The binder covers a patch formed by two helices and the loop that joins them, on a TubC N-terminal docking domain-containing protein from Thiothrix. Leucine, isoleucine and valine side chains give this surface its nonpolar parts, with glutamates, arginines, an aspartate and a glutamine set among them.

Target sequence: MTLSDCLQSMQGFGVTLQRNGDGLAIQSNAFKPTDQQKAILKAHKPLLLAILPDRAGQPIGALLDALEVYQERAAILAESNLDPLTIERIALDQAQRVLLPNGKAQPC

The starting design, a 94-residue minibinder: GPGDTPAQRDRREIDAVADTAHDDMLKTQDAWVPLNGGDPELRRILTLLREAGVAKIRAAGADEVRRVARAVVRDYMRFAVRVSNRVARERAAQ

Folding the sequences together gives this model.
Amino acid sequence: MTLSDCLQSMQGFGVTLQRNGDGLAIQSNAFKPTDQQKAILKAHKPLLLAILPDRAGQPIGALLDALEVYQERAAILAESNLDPLTIERIALDQAQRVLLPNGKAQPC
Amino acid sequence: GPGDTPAQRDRREIDAVADTAHDDMLKTQDAWVPLNGGDPELRRILTLLREAGVAKIRAAGADEVRRVARAVVRDYMRFAVRVSNRVARERAAQ
Repeated sequence: MTLSDCLQSMQGFGVTLQRNGDGLAIQSNAFKPTDQQKAILKAHKPLLLAILPDRAGQPIGALLDALEVYQERAAILAESNLDPLTIERIALDQAQRVLLPNGKAQPC
Repeated sequence: GPGDTPAQRDRREIDAVADTAHDDMLKTQDAWVPLNGGDPELRRILTLLREAGVAKIRAAGADEVRRVARAVVRDYMRFAVRVSNRVARERAAQ
């Protein structure tokens, strides 16, 4: 199960994901993630924390859009002479902007 | 802000989205041009594409401006990669 598959399986339940510093929080009134869903989120935690704004919960659909942007932009840039760290920074920055209008790390 | 008309809020949102896209494209340009020897033709082409893209975003309606901006930045990056690779190939052949 891919991260995208996992997130799609959580869509439609009013679930949000939130970064709290180095932590990832799943917020919902009624949804209980399965052990498989938890394991996949844990395995991809560094990427999720890099994309998510701090202390601003994001609906699953918005996070799927940001992940699509991340993957698309990294794939486009992989054909260039940019180094991998610069590619990652650009792809992360553009994914972050999908979730917040200006890409800021914290809501204020 | 508070007291603004819907049209004023829409204009402000459109301009904020356009400014963000401009910044994203400019940061990409600033990373690329030095890697390709500071080529003035590459800089000129990327500047023209960025300015055309920003103009397209500013002309969009508020209900579609984020979708338009996402496509403009994606298309800019695709084109910038192609142009940069062409310039690099031409320099290597000289």

The binder's first helix meets target Arg97 and the loop around Leu82, while its third helix runs along the target from Val69 to Ser80. All structures and binding changes described here come from a computer model's assessment of predicted interfaces, and none was measured. Each round mutates the baseline, meaning the best design so far.

What happens when the starting design takes D24E/R66Y/R74E? Binding is predicted to weaken sharply. In the baseline, binder Asp24 forms a salt bridge with target Arg97, binder Arg66 rests against target Pro101, and binder Arg74 lies against target Glu72. A glutamate at 74 would put negative charge beside negative charge, which is a plausible cost. The model cannot place this variant reliably, however, so its contacts are unknown and no single mutation can be blamed.

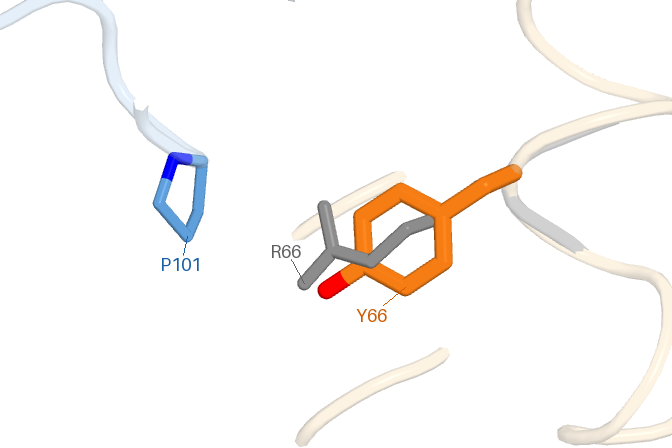
R66Y is shown near target Pro101, with the variant laid onto the baseline's pose, the old side chain in gray, the new one in orange and the target in blue. These views use one predicted model apiece and draw its polar contacts as dashes; the text counts only contacts that most of the models share.

How does T28E/V73I/R74I fare? It too is predicted to weaken binding greatly, and its position on the target is uncertain. In the baseline, binder Thr28 only grazes target Ile90 and Gln94, and binder Val73 just reaches target Arg73 and Gln94. Larger side chains can fill such gaps, but a glutamate near an isoleucine may lose water without gaining a partner. Isoleucine at 74 also removes the positive charge beside target Glu72.

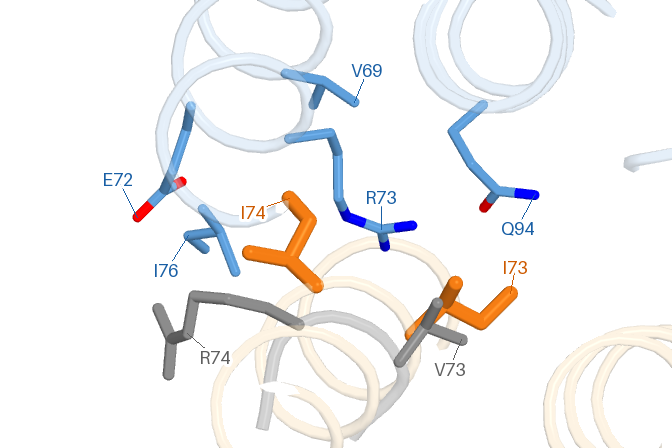
R74I and V73I are drawn with target Val69, Glu72, Arg73, Ile76 and Gln94.

What does D24A/L35E/V81L do? The model predicts much weaker binding and finds no dependable arrangement for the pair. Alanine cannot keep the salt bridge from binder Asp24 to target Arg97, and glutamate puts a charge where binder Leu35 met the nonpolar target Leu82. Binder Val81 sits among target Ile76, Glu79 and Ser80, where a leucine might be crowded. Any of these could contribute.

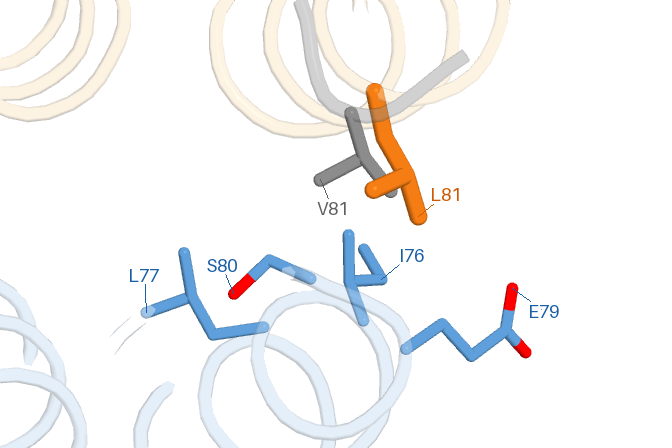
V81L appears beside target Ile76, Leu77, Glu79 and Ser80.

Do the aromatic rings of D24Y/N85W help or hurt? They are predicted to weaken binding by a wide margin. Both replace small polar residues with specific partners: binder Asp24 pairs with target Arg97, and binder Asn85 hydrogen-bonds to the backbone of target Glu79. The rings probably give up those interactions, though the modelled complex is too uncertain to show what they do instead.

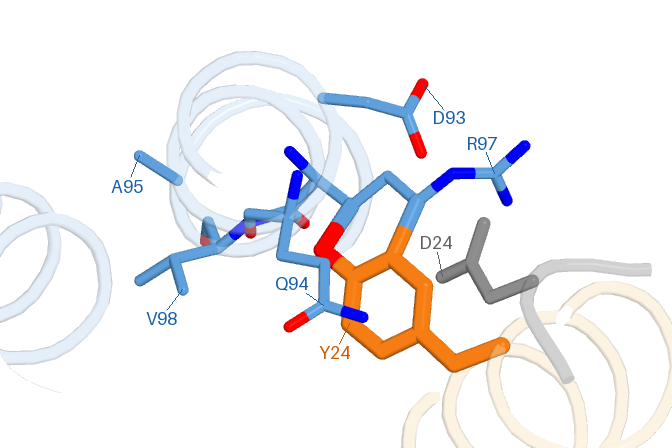
D24Y is shown with target Asp93, Gln94, Ala95, Arg97 and Val98.

What about L35R/R74Y? Predicted binding weakens steeply, with no settled placement for the binder. Arginine at 35 brings a charged group to what was a leucine-to-leucine contact with target Leu82, while tyrosine at 74 takes a charge away from beside target Glu72. The binder's net charge is unchanged, which suggests that the location of each side chain matters more here than the total.

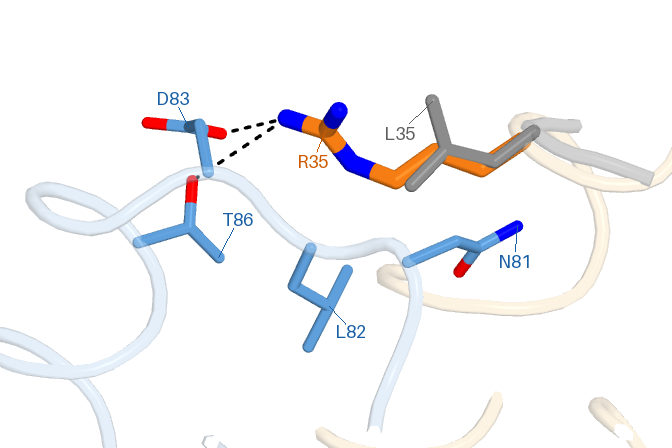
L35R is drawn near target Asn81, Leu82, Asp83 and Thr86.

How does the more hydrophobic T20V/V73L/R78L compare? It is predicted to weaken binding, though less severely than the earlier variants. In the baseline, binder Thr20 touches target Arg97, binder Val73 lies at the edge of contact, and binder Arg78 leans on target Ile76. Leucine would seem a reasonable neighbour for isoleucine, so the old contacts do not readily explain the loss, and the new ones cannot be trusted.

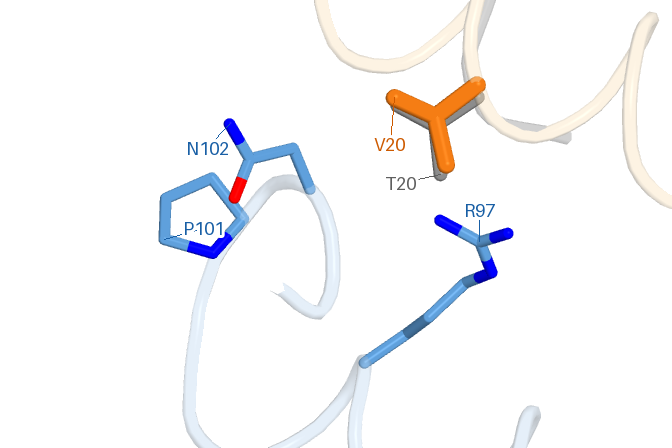
T20V, overlaid on the baseline's pose, appears with target Arg97, Pro101 and Asn102.

Which way does L35T/R74Y/M77I move the design? The prediction is weaker binding, without a clear docking position. Binder Met77 ordinarily reaches among target Arg73, Leu77 and Gln94, and a shorter, branched isoleucine may not follow the same path. Threonine at 35 offers target Leu82 less nonpolar surface, and tyrosine again displaces the binder arginine next to target Glu72.

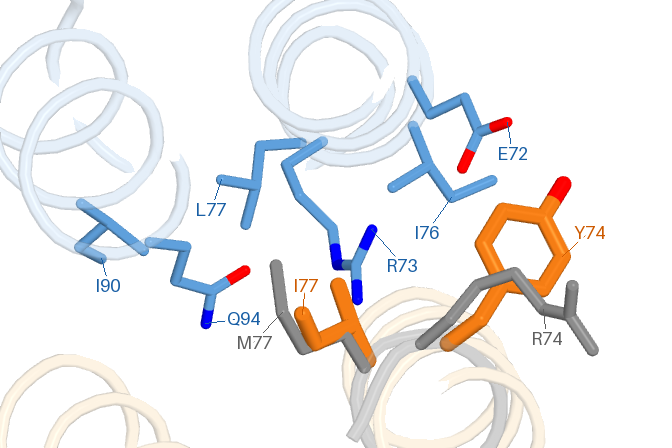
M77I and R74Y are shown with target Glu72, Arg73, Ile76, Leu77, Ile90 and Gln94.

What follows from T20A/R66A/M77E? Binding is expected to weaken drastically. The alanines trim side chains that touched target Arg97 and Pro101. Glutamate at binder position 77 could in principle pair with target Arg73, but it would also sit against target Leu77, and partly burying a charge is costly. With no reliable structure for the variant, that explanation remains an inference.

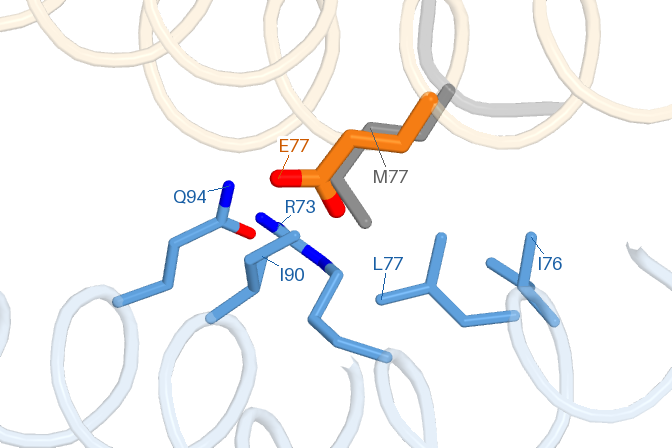
M77E, laid onto the baseline's pose, is drawn among target Arg73, Ile76, Leu77, Ile90 and Gln94.

Where does L35K/R70N land? This pair is predicted to weaken binding, and it leaves the binder's placement in doubt. Binder Arg70 lay against target Val69 and made a backbone hydrogen bond to target Arg73, and the shorter asparagine may not reach the valine. Lysine at 35 is another charged replacement facing target Leu82, which has no side-chain charge to offer in return.

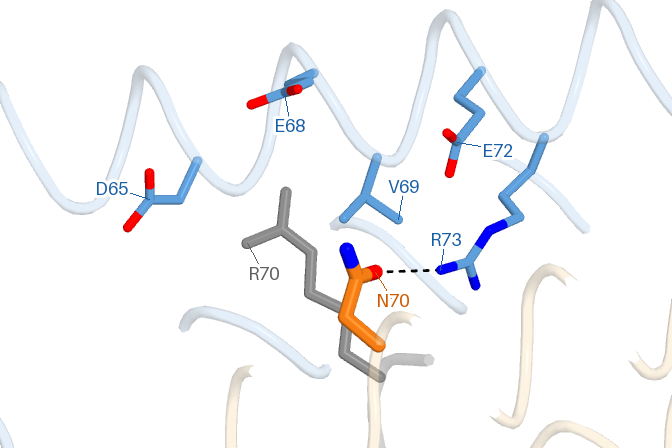
R70N appears with target Asp65, Glu68, Val69, Glu72 and Arg73.

What if two arginines become aspartates, in R66D/R78D? The modelled binding becomes far weaker, and the starting design remains the baseline. An arginine's long hydrocarbon stem can lie against nonpolar residues such as target Pro101 and Ile76, whereas aspartate has little stem to offer. Negative charge at 78 may also sit poorly by the glutamate-rich target helix, although the complex is too ill-defined to confirm either idea.

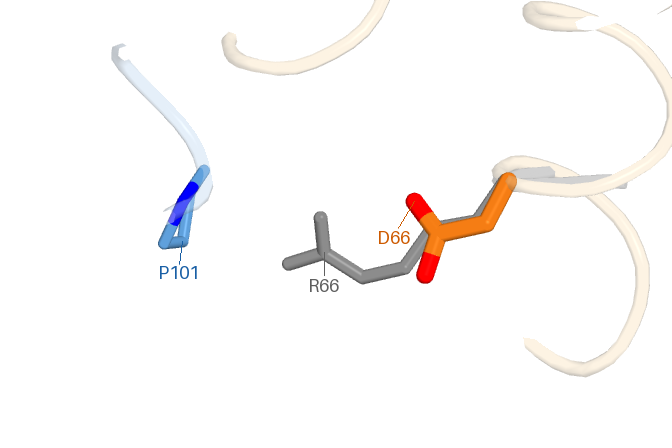
R66D is superimposed on the baseline's pose beside target Pro101.

What is the effect of D24Q/K27L, both in the first helix? It is predicted to strengthen binding greatly, and the variant becomes the baseline. Binder Lys27 had held its positive charge close to target Arg97, while Leu27 settles against target Ile90 and Asp93. Binder Gln24 gives up the salt bridge with target Arg97 but lies against target Gln94, with hydrogen bonds involving the backbone of each.

Contacts also appear elsewhere: binder Thr28 hydrogen-bonds to target Gln94, binder Ala31 meets target Leu82, and binder Arg70 reaches target Glu68. Relieving the repulsion at 27 plausibly lets the helix seat better, though this round does not separate the two mutations.

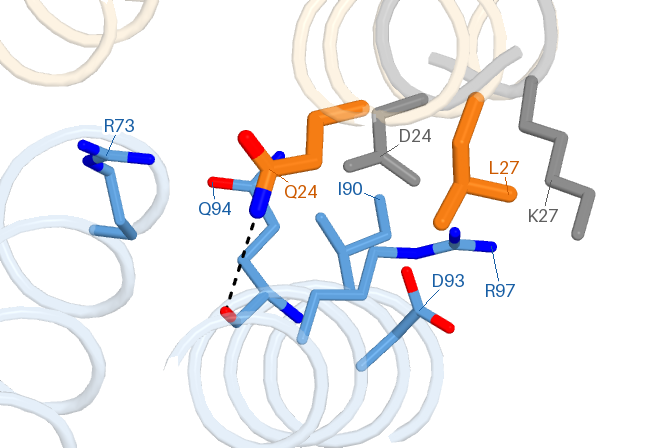
D24Q and K27L are shown with target Arg73, Ile90, Asp93, Gln94 and Arg97.

With Gln24 and Leu27 carried forward, how does the binder respond to L27Q/M77L? Its predicted binding weakens substantially. Binder Gln27 still touches target Ile90 and now hydrogen-bonds to target Asp93. Leucine at binder position 77 keeps the contact with target Arg73 but loses target Leu77 and Gln94, and binder Ala31 parts from target Leu82. The lost contacts suggest that methionine's flexible reach matters, since even a hydrophobic residue of similar size covers less, but the glutamine may share the cost.

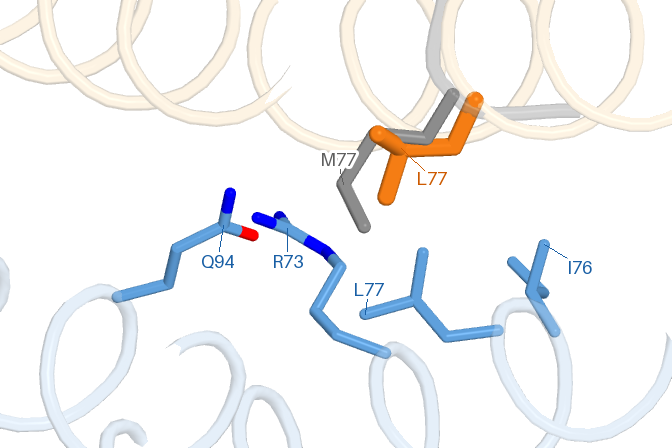
M77L is drawn with target Arg73, Ile76, Leu77 and Gln94.

What comes of L27M/R70E/R74T? A large weakening of binding is predicted, and the model no longer settles on a complex. In the baseline, binder Arg70 forms a salt bridge with target Glu68, and binder Arg74 lies by target Glu72. Glutamate at 70 might ease the repulsion from nearby target Arg73, but it would face those acidic residues just as threonine removes the other positive charge. Whether methionine keeps the contacts that binder Leu27 made with target Ile90 and Asp93 is unknown.

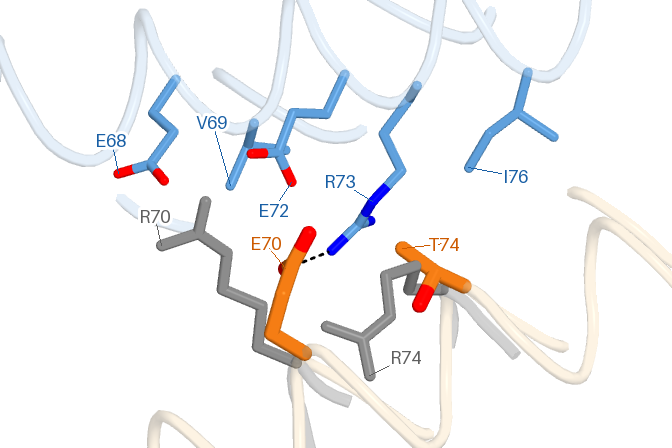
R70E and R74T appear with target Glu68, Val69, Glu72, Arg73 and Ile76.

How does Q24D/L27Q/R78K turn out? It is predicted to strengthen binding, and all three mutations pass into the baseline. The restored binder Asp24 forms salt bridges with target Arg73 and Arg97 while keeping contact and a backbone hydrogen bond with target Gln94. Binder Gln27 stays against target Ile90 and hydrogen-bonds to target Asp93, Gln94 and Arg97. Binder Lys78 touches target Ile76, as the arginine did.

The gain comes despite the loss of binder Asp23's salt bridge with target Arg97 and binder Met77's contact with target Gln94. L27Q was also part of an earlier losing variant, so its value may depend on having aspartate at 24, or M77L may have outweighed it there.

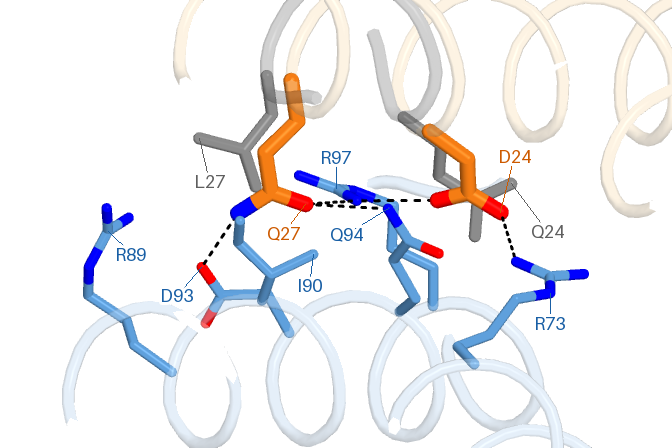
Q24D and L27Q are drawn among target Arg73, Arg89, Ile90, Asp93, Gln94 and Arg97.

What does Q27L/L35I/R70Q make of this baseline? Computed binding weakens markedly. Leucine at 27 touches target Ile90 and Asp93 but cannot supply glutamine's side-chain hydrogen bonds. Binder Gln70 hydrogen-bonds to target Arg73, giving up the arginine's salt bridges with target Glu68 and Glu72 and its contact with target Val69. Binder Ile35 keeps target Leu82 and adds target Asn81, so the losses at 27 and 70 look like the likelier causes.

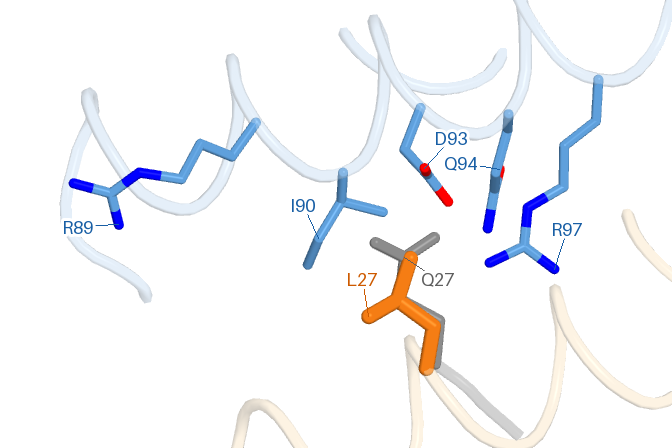
Q27L is shown with target Arg89, Ile90, Asp93, Gln94 and Arg97.

How does the interface take L35Y/R74W? These mutations are predicted to weaken binding severely, and the baseline stands. Binder Leu35 rested against target Leu82, and binder Arg74 spanned target Glu72 and Ile76. Rigid rings may fit these spots poorly, and tryptophan lacks the charge that complements the glutamate, but the variant's placement is too uncertain to tell.

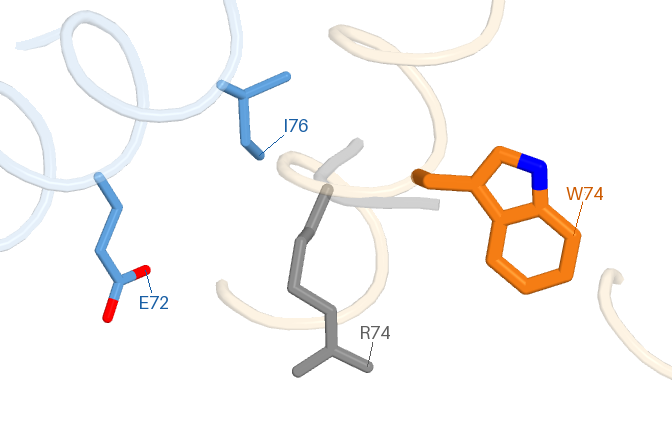
R74W appears beside target Glu72 and Ile76.

The best design overall is the one produced by Q24D/L27Q/R78K, and it is predicted to bind far more strongly than the start. Because position 24 returns to aspartate, its net difference from the starting design is just K27Q/R78K.

Its sequence is: GPGDTPAQRDRREIDAVADTAHDDMLQTQDAWVPLNGGDPELRRILTLLREAGVAKIRAAGADEVRRVARAVVRDYMKFAVRVSNRVARERAAQ

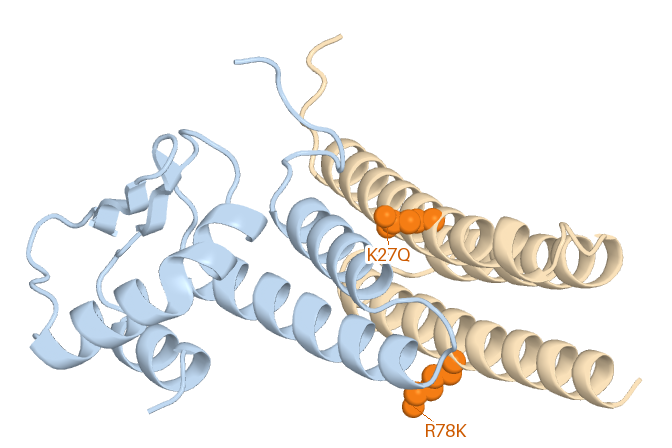
The whole final complex is shown with the target in pale blue, the binder in pale orange and the side chains that differ from the start, Gln27 and Lys78, as orange spheres.

On the binder's first helix, the predictions favor aspartate at 24, between target Arg73 and Arg97, together with an uncharged residue at 27. Leucine serves at 27 in one improved design, but the best uses glutamine, which can both lie against target Ile90 and hydrogen-bond to its polar neighbours. Farther along, binder Ala31, Trp32 and Leu35 provide a nonpolar cover for target Leu82, although positions 31 and 32 are never varied.

On the third helix, the predictions favor arginines at 70 and 74 facing target Glu68 and Glu72, a flexible methionine at 77 against target Arg73 and Leu77, and a long-stemmed lysine or arginine at 78 over target Ile76. A compact valine at 81 and an asparagine at 85, which hydrogen-bonds to the backbone of target Glu79, complete that face.

The predictions disfavor positive charge at binder position 27, acidic replacements along the third helix, charged residues at 35, and aromatic rings at 24, 35, 74 or 85. Since every round changes several residues at once, these preferences are inferred from combinations rather than established one position at a time.